# Reading a tryptophan-centred site: a minibinder against an ArsR family regulator

A tryptophan on a β-strand is the most distinctive residue of this site. It offers a broad aromatic face beside a patch of aliphatic side chains, with an arginine close by and a proline-containing loop at the edge. The target is an ArsR family transcriptional regulator from Halobacteriales; proteins of this family are typically DNA-binding repressors.

The structures here are computed, and each change was judged by how a prediction model rated the interface, never by a laboratory measurement.

Target sequence: MTEKPGPDPTADRKSILEAIVLAHSPVLGTSDIAERTGVSRQAVDQRLRRMEEDGLVDTRKIGRARVWWITNKGRVYLDPEEDSGIQ

Starting binder, 93 residues: NENEEDDDDDDDDDFMKNPPDLIDLLEIMIRILEAAEEAAKKGKSVRRYWENENFRRWLERFISRARKYADENPEIRELLERLLRLIRRIEAQ

Co-folded model of the target and the binder:
Amino acid sequence: MTEKPGPDPTADRKSILEAIVLAHSPVLGTSDIAERTGVSRQAVDQRLRRMEEDGLVDTRKIGRARVWWITNKGRVYLDPEEDSGIQ
Amino acid sequence: NENEEDDDDDDDDDFMKNPPDLIDLLEIMIRILEAAEEAAKKGKSVRRYWENENFRRWLERFISRARKYADENPEIRELLERLLRLIRRIEAQ
Repeated sequence: MTEKPGPDPTADRKSILEAIVLAHSPVLGTSDIAERTGVSRQAVDQRLRRMEEDGLVDTRKIGRARVWWITNKGRVYLDPEEDSGIQ
Repeated sequence: NENEEDDDDDDDDDFMKNPPDLIDLLEIMIRILEAAEEAAKKGKSVRRYWENENFRRWLERFISRARKYADENPEIRELLERLLRLIRRIEAQ
């Protein structure tokens, strides 16, 4: 049986994923996500890196900028109603 | 009109003005939409992609700008054509 996270880390991740989904661009820099979520750049970067490790977002450098986007797993995490089958 | 107002921080416009960055962005979009197509074939919902007006407007603008470079850049042209075929396949789902 996998361990559950604490009662509310899900809210942090959903807030970041929603900021990405609601943006005018599907690909965002770290500073844009920080501004949209109201979280410091350092804190949002730390969370994004952990979410990337869990497959919820992906990332790449374009030139000097690091950008982020939501994955299919991230979309299911945000709205599991349509697909509860991903393991 | 209010051109002096703020720092004019346009996230994706710089990428679209530089062909190597545009190629990177085309490749990212193809990967995103290939994953969406695969989910749709398994009966999984991709509604939030296509019902999101911000995403659709951005995508239309992105395609329009990529077309301007496609006439002079065969790599951009091939990636853009691949993206457009992918979009049509997803929409036919």

The tryptophan is Trp69. In the starting model, binder helix 1 lies across it, with Ile28 and Ile32 against the ring, while Leu25 and Phe15 cover target Ile62 and its neighbours. Binder helix 3 meets the target loop around Pro26. Each step below is compared with the parent sequence, meaning the best design up to that point, and changes are carried forward only when the modelled interface improves.

## The aliphatic patch, the Pro26 loop and Trp69

This step combined L25F, in helix 1, with W58A, in helix 3. The modelled interface deteriorated greatly. Leu25 had covered target Val27 and Ile62, but Phe25 kept only Val27. Trp58 had lain against His24, Ser25 and Pro26, of which Ala58 kept only Pro26. The whole binder also shifted. Lost contact area is a likely reason, though the pair can't be separated.

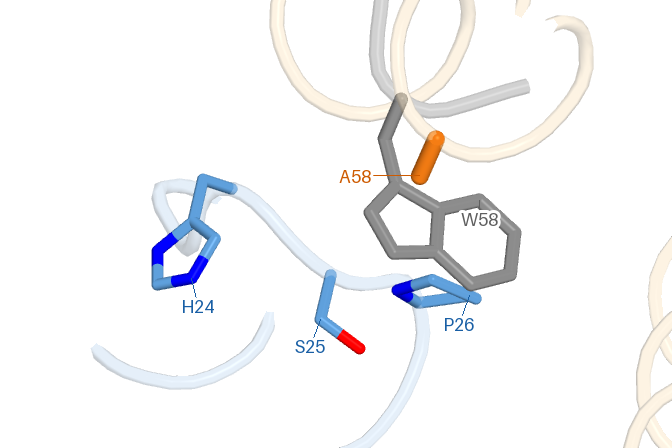
W58A, with the old side chain in gray, the new one in orange and target residues His24, Ser25 and Pro26 in blue. In every panel, a dashed line is a polar contact in that particular model; the discussion ignores those that don't recur across predictions.

The next step paired D12T, in the loop before helix 1, with L25T. It came out far behind the parent sequence in the prediction. Asp12 had only brushed target Ser25, and Thr12 lost even that. Thr25 gave up Val27 and merely grazed Ile62, and again the binder moved. Threonine is smaller and more polar than leucine, which probably suits this greasy patch less well, but D12T may have contributed.

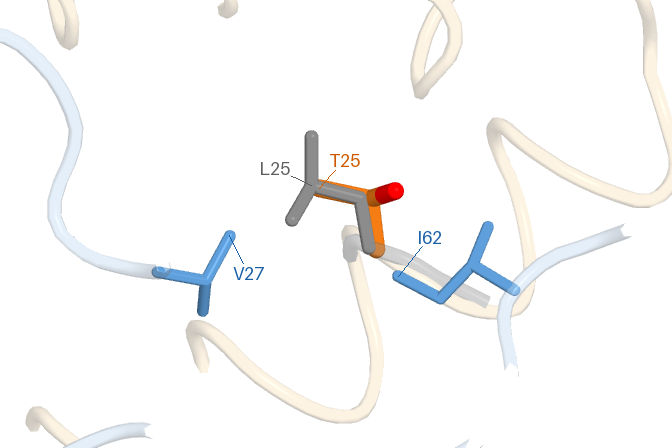
L25T beside target residues Val27 and Ile62.

I32T was a single change in helix 1, facing Trp69. The predicted effect was strongly negative. Ile32 had rested firmly against the tryptophan ring, whereas Thr32 made only light contact with Trp69 and Arg75. The binder shifted, and two hydrogen bonds disappeared: one from the backbone of Ala35 to target Asn72, the other from the Asn52 side chain to the backbone of Val21. Losing aliphatic bulk against an aromatic face is the likeliest cause.

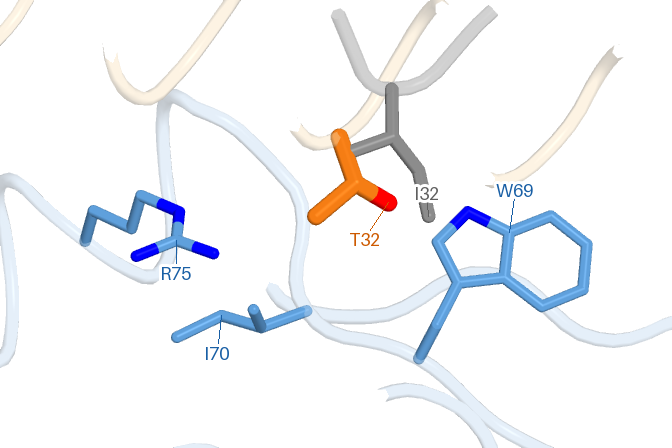
I32T beside target residues Trp69, Ile70 and Arg75.

## Around Arg60

Here D11N, in the acidic N-terminal tail, was joined by D24F, in helix 1. The modelled interface deteriorated greatly. Asp11 had no lasting contact with the target, while Asp24 formed a salt bridge with Arg60 and also lay against Ile62. With both changes the model could not settle on a dependable placement, so there are no new contacts to interpret.

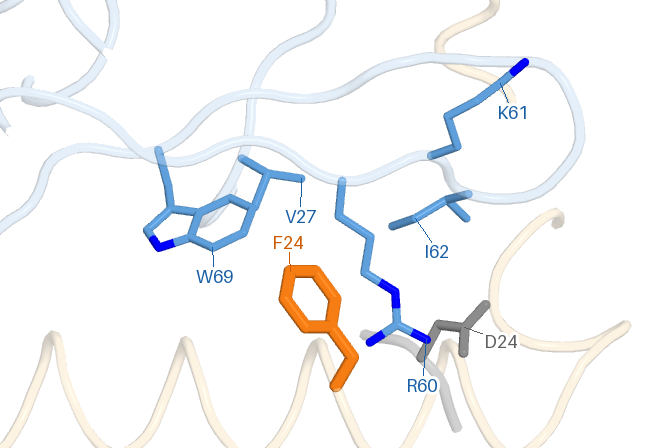
D24F beside target residues Val27, Arg60, Lys61, Ile62 and Trp69.

D24F was then modelled alone. It too came out far behind the parent sequence, and again without a trustworthy placement. This shows that the change at position 24 is enough to cause a large predicted loss. Phenylalanine has no charge to offer Arg60, so removing the acidic partner probably matters.

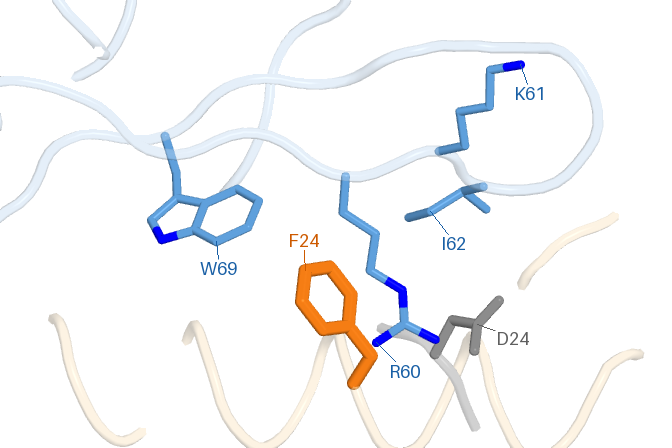
D24F as a single change, beside target residues Arg60, Lys61, Ile62 and Trp69.

## Asn72 and the later turns of helix 1

A36I placed a larger aliphatic side chain in the later part of helix 1. The modelled interface improved, and Ile36 joined the parent sequence. Ala36 had only brushed target Asn72; Ile36 lightly reached both Asn72 and Arg75. The added bulk may help, but the contacts don't fully explain the gain, because Lys44 lost its contact with target Ile86 and Asn52 lost its hydrogen bond to the Val21 backbone.

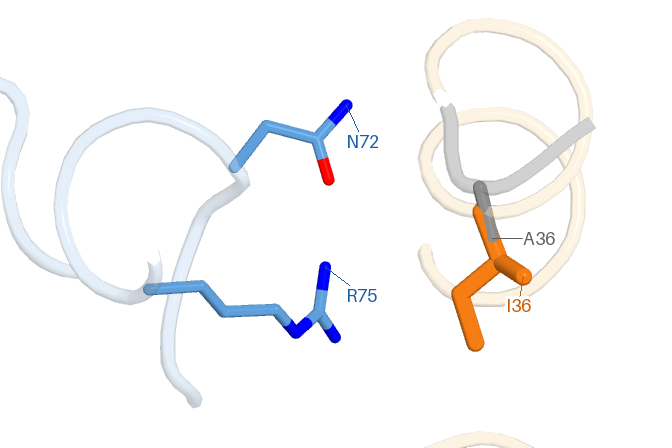
A36I beside target residues Asn72 and Arg75.

## The acidic tail

D8E and D10S both fell in the flexible N-terminal tail. The predicted effect was neutral, so the parent sequence stayed as it was. Neither aspartate had been in lasting contact with the target. Glu8 now skimmed Arg64 and Ala65, and Ser10 skimmed Ala65. Nearby, the unchanged Asp9 gained a hydrogen bond to target Ser31 and a salt bridge with target Arg41. Contacts from a loose tail may simply add little.

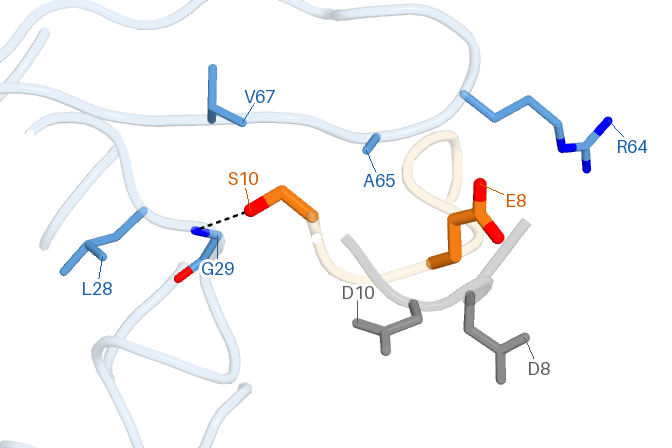
D8E and D10S, with the old binder laid onto the new pose, beside target residues Leu28, Gly29, Arg64, Ala65 and Val67.

The same tail then received D8R, a reversal of charge, and D11E, which kept the charge. The prediction came out level with the parent sequence. Arg8 touched Ala65 only lightly, and Glu11, like Asp11 before it, made no lasting contact. With so little contact before or after, a negligible effect is unsurprising.

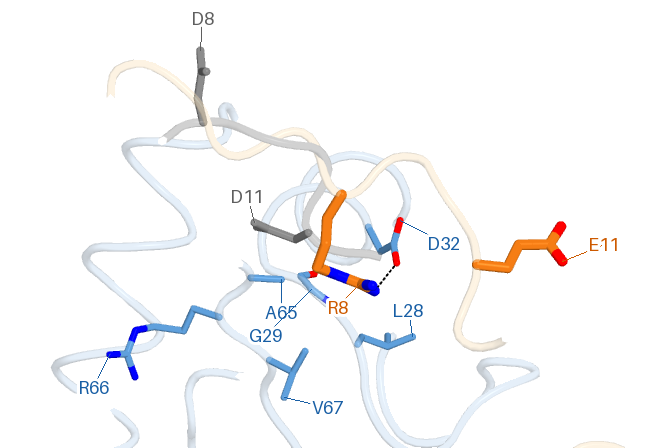
D8R and D11E, with the old binder laid onto the new pose, beside target residues Leu28, Gly29, Asp32, Ala65, Arg66 and Val67.

## Pro26 again, then Asn72

F55Y added a hydroxyl group to an aromatic ring in helix 3. The modelled interface was essentially unchanged. Phe55 lay against target Pro26, and Tyr55 did the same. Both side chains present an aromatic ring to the proline, which probably explains why the exchange was tolerated.

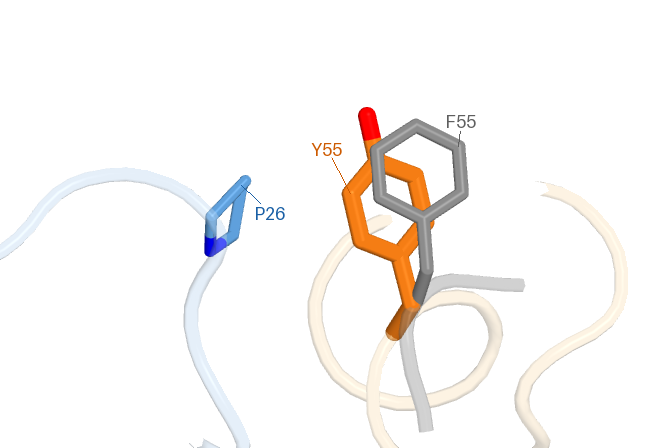
F55Y beside target residue Pro26.

A35V and A39V added bulk at two positions in helix 1. The modelled interface deteriorated greatly. In the parent sequence, the backbone of Ala35 formed a hydrogen bond with target Asn72; Val35 instead pressed its side chain against that residue. Val39 lightly touched Asn72 and Arg75, where Ala39 had reached only Asn72. Binder Asp21 gained a hydrogen bond to the Gly63 backbone, but binder Arg31 ended up near the like-charged Arg60. Crowding beside Asn72 is a plausible cause, though the two changes were not separated.

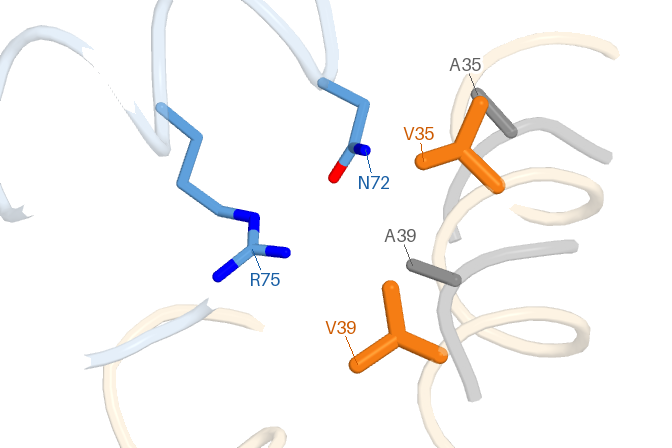
A35V and A39V beside target residues Asn72 and Arg75.

## The loop before helix 2, and helix 3

K44L, in the loop before helix 2, was combined with W58F, in helix 3. The pair came out ahead in the prediction, and both changes were carried forward. Lys44 had formed a salt bridge with target Asp83, while Leu44 had no lasting contact. Trp58 had covered His24, Ser25 and Pro26; Phe58 kept the last two. The contacts don't explain this gain, since both positions lost some, and it cannot be assigned to either change.

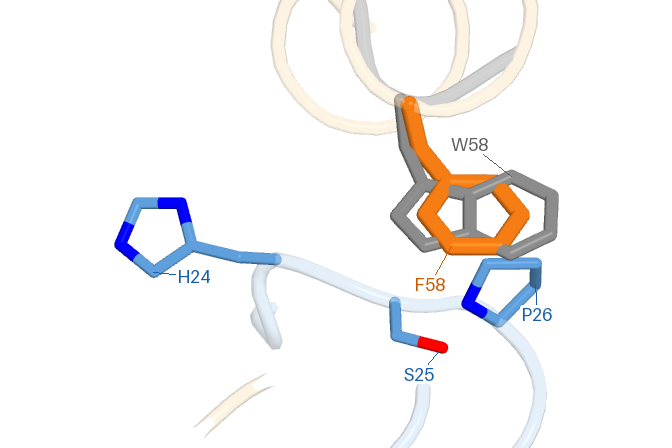
W58F beside target residues His24, Ser25 and Pro26.

## Pro26, Trp69 and the acidic end of the target

M29R put a long, charged side chain in helix 1 where a methionine had lain against target Pro26. The predicted effect was strongly negative. The model gave no dependable placement for the variant, so the contacts of Arg29 cannot be read. A positive charge is probably a poor substitute for methionine's nonpolar chain beside a proline.

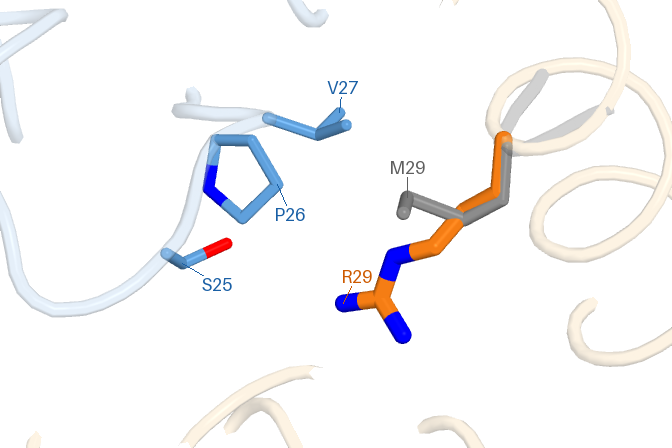
M29R, with the variant laid onto the earlier design's pose, beside target residues Ser25, Pro26 and Val27.

I28W enlarged a side chain at the heart of helix 1's contact surface. The modelled interface deteriorated greatly. Ile28 had touched Arg60, Ile62 and Trp69 together; with Trp28, the model no longer found a placement worth trusting. Tryptophan is much larger than isoleucine, so there may not have been room for it here.

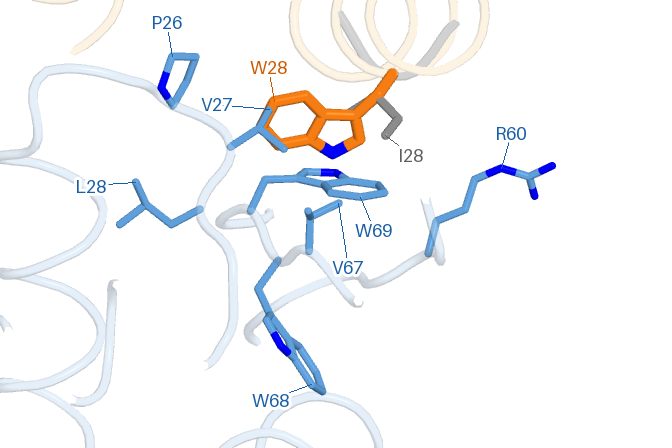
I28W, with the variant laid onto the earlier design's pose, beside target residues Pro26, Val27, Leu28, Arg60, Val67, Trp68 and Trp69.

S45R brought a positive charge to the loop before helix 2, facing an acidic stretch of the target. The prediction did not move appreciably. Ser45 had grazed Glu82, and Arg45 grazed both Glu81 and Glu82. Opposite charges should suit each other, but no salt bridge was modelled and the contact stayed light, which may be why nothing was gained.

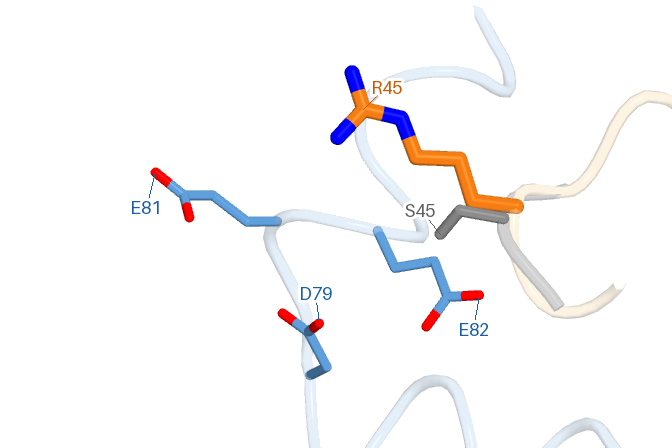
S45R beside target residues Asp79, Glu81 and Glu82.

I28V returned to the central position with a slightly smaller side chain. The modelled interface held level with the parent sequence, which kept its isoleucine. Val28 stayed against Arg60 and Trp69, and exchanged Ile62 for Val27. Elsewhere, Asp21 gained a hydrogen bond to the Gly63 backbone, and Leu44 touched Ile86. Valine is still branched and nonpolar, so it probably meets the same need as isoleucine.

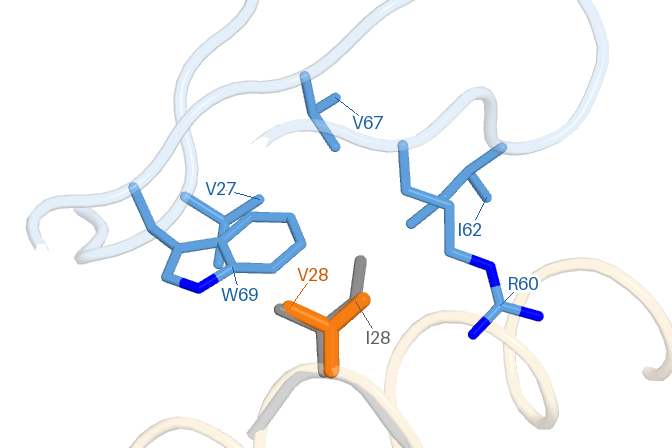
I28V beside target residues Val27, Arg60, Ile62, Val67 and Trp69.

M29Q, in helix 1, was combined with V46F, in helix 2. The pair came out far behind in the prediction. Met29 had sat squarely against Pro26, but Gln29 only skimmed it. Val46 had made no lasting contact, and Phe46 merely grazed Glu82. Glutamine's polar end probably suits the proline less well than methionine does, although V46F may share the blame.

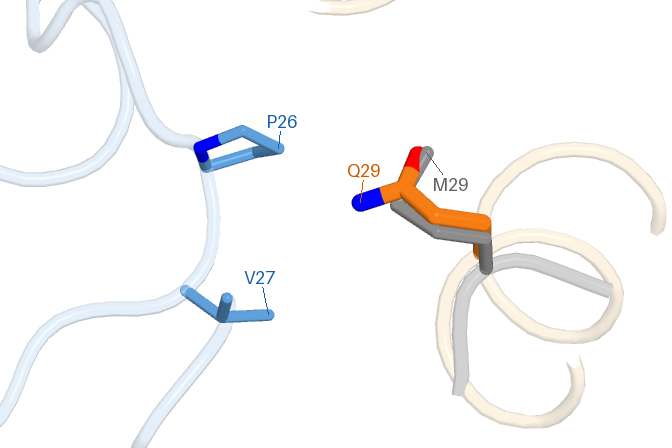
M29Q beside target residues Pro26 and Val27.

## The N-terminal segment

D7A and D12A removed two negative charges ahead of helix 1. The predicted effect was again neutral. Neither aspartate had been in lasting contact with the target. Ala7 gained a hydrogen bond between its backbone and that of Arg64, Ala12 lightly touched Ser25, and binder Arg48 formed a salt bridge with target Glu18. These additions brought no predicted benefit, and the contacts don't show why.

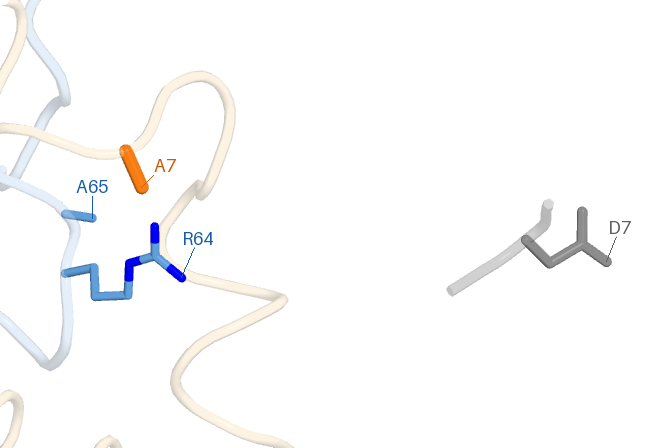
D7A, with the old binder laid onto the new pose, beside target residues Arg64 and Ala65.

F15M exchanged an aromatic side chain for a flexible nonpolar one, just before helix 1. The prediction placed it level with the parent sequence. Phe15 had covered Ile62, Ala65 and Val67; Met15 kept Ile62 and Val67 but gave up Ala65, while Ser45 moved closer to Glu82. Most of the nonpolar contact survived, which may account for the even result.

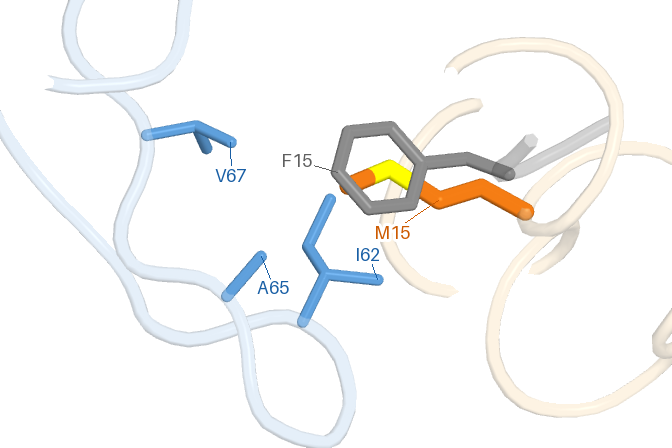
F15M beside target residues Ile62, Ala65 and Val67.

## The resulting design

The best design overall carries A36I, K44L and W58F, and its modelled interface is better than that of the starting binder.

Final sequence: NENEEDDDDDDDDDFMKNPPDLIDLLEIMIRILEAIEEAAKKGLSVRRYWENENFRRFLERFISRARKYADENPEIRELLERLLRLIRRIEAQ

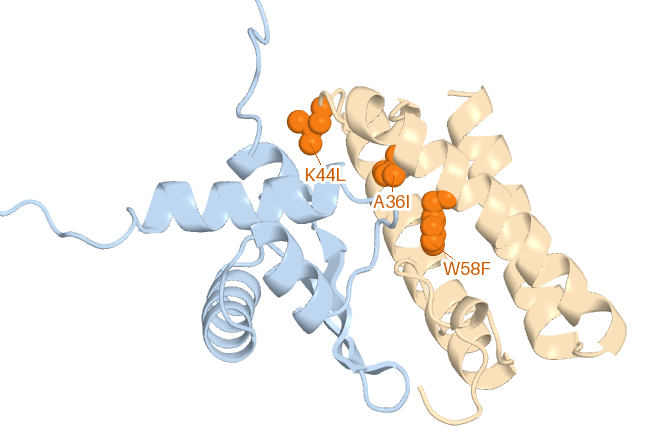
The whole final complex, with the target in pale blue, the binder in pale orange and the side chains that differ from the start as orange spheres.

## What this target wants from a binder

The predictions favor a nonpolar face on helix 1. Position 32 should stay aliphatic against Trp69, since threonine there was costly by itself. Position 28 wants a branched aliphatic side chain: isoleucine and valine rated alike, while tryptophan was strongly disfavored. Leucine is the safest choice at 25, near Val27 and Ile62, although both alternatives were modelled alongside other changes.

Near Arg60, position 24 should keep its aspartate; phenylalanine was clearly unfavorable there. Around Asn72, isoleucine at 36 helped, but valines at 35 and 39 together did not, so extra bulk needs careful placement.

Against Pro26, the predictions favor methionine at 29 over arginine, and probably over glutamine. An aromatic ring serves at 55, whether phenylalanine or tyrosine. Phenylalanine at 58 belongs to the best design, though its own share of the gain is unknown. At 15, phenylalanine and methionine were equivalent.

The acidic tail and position 45 offer little leverage: the changes tried there without a helix 1 partner left the prediction level. What to avoid is polarity or charge against Trp69 and Pro26, oversized side chains at the centre of helix 1, and the loss of the acidic residue facing Arg60.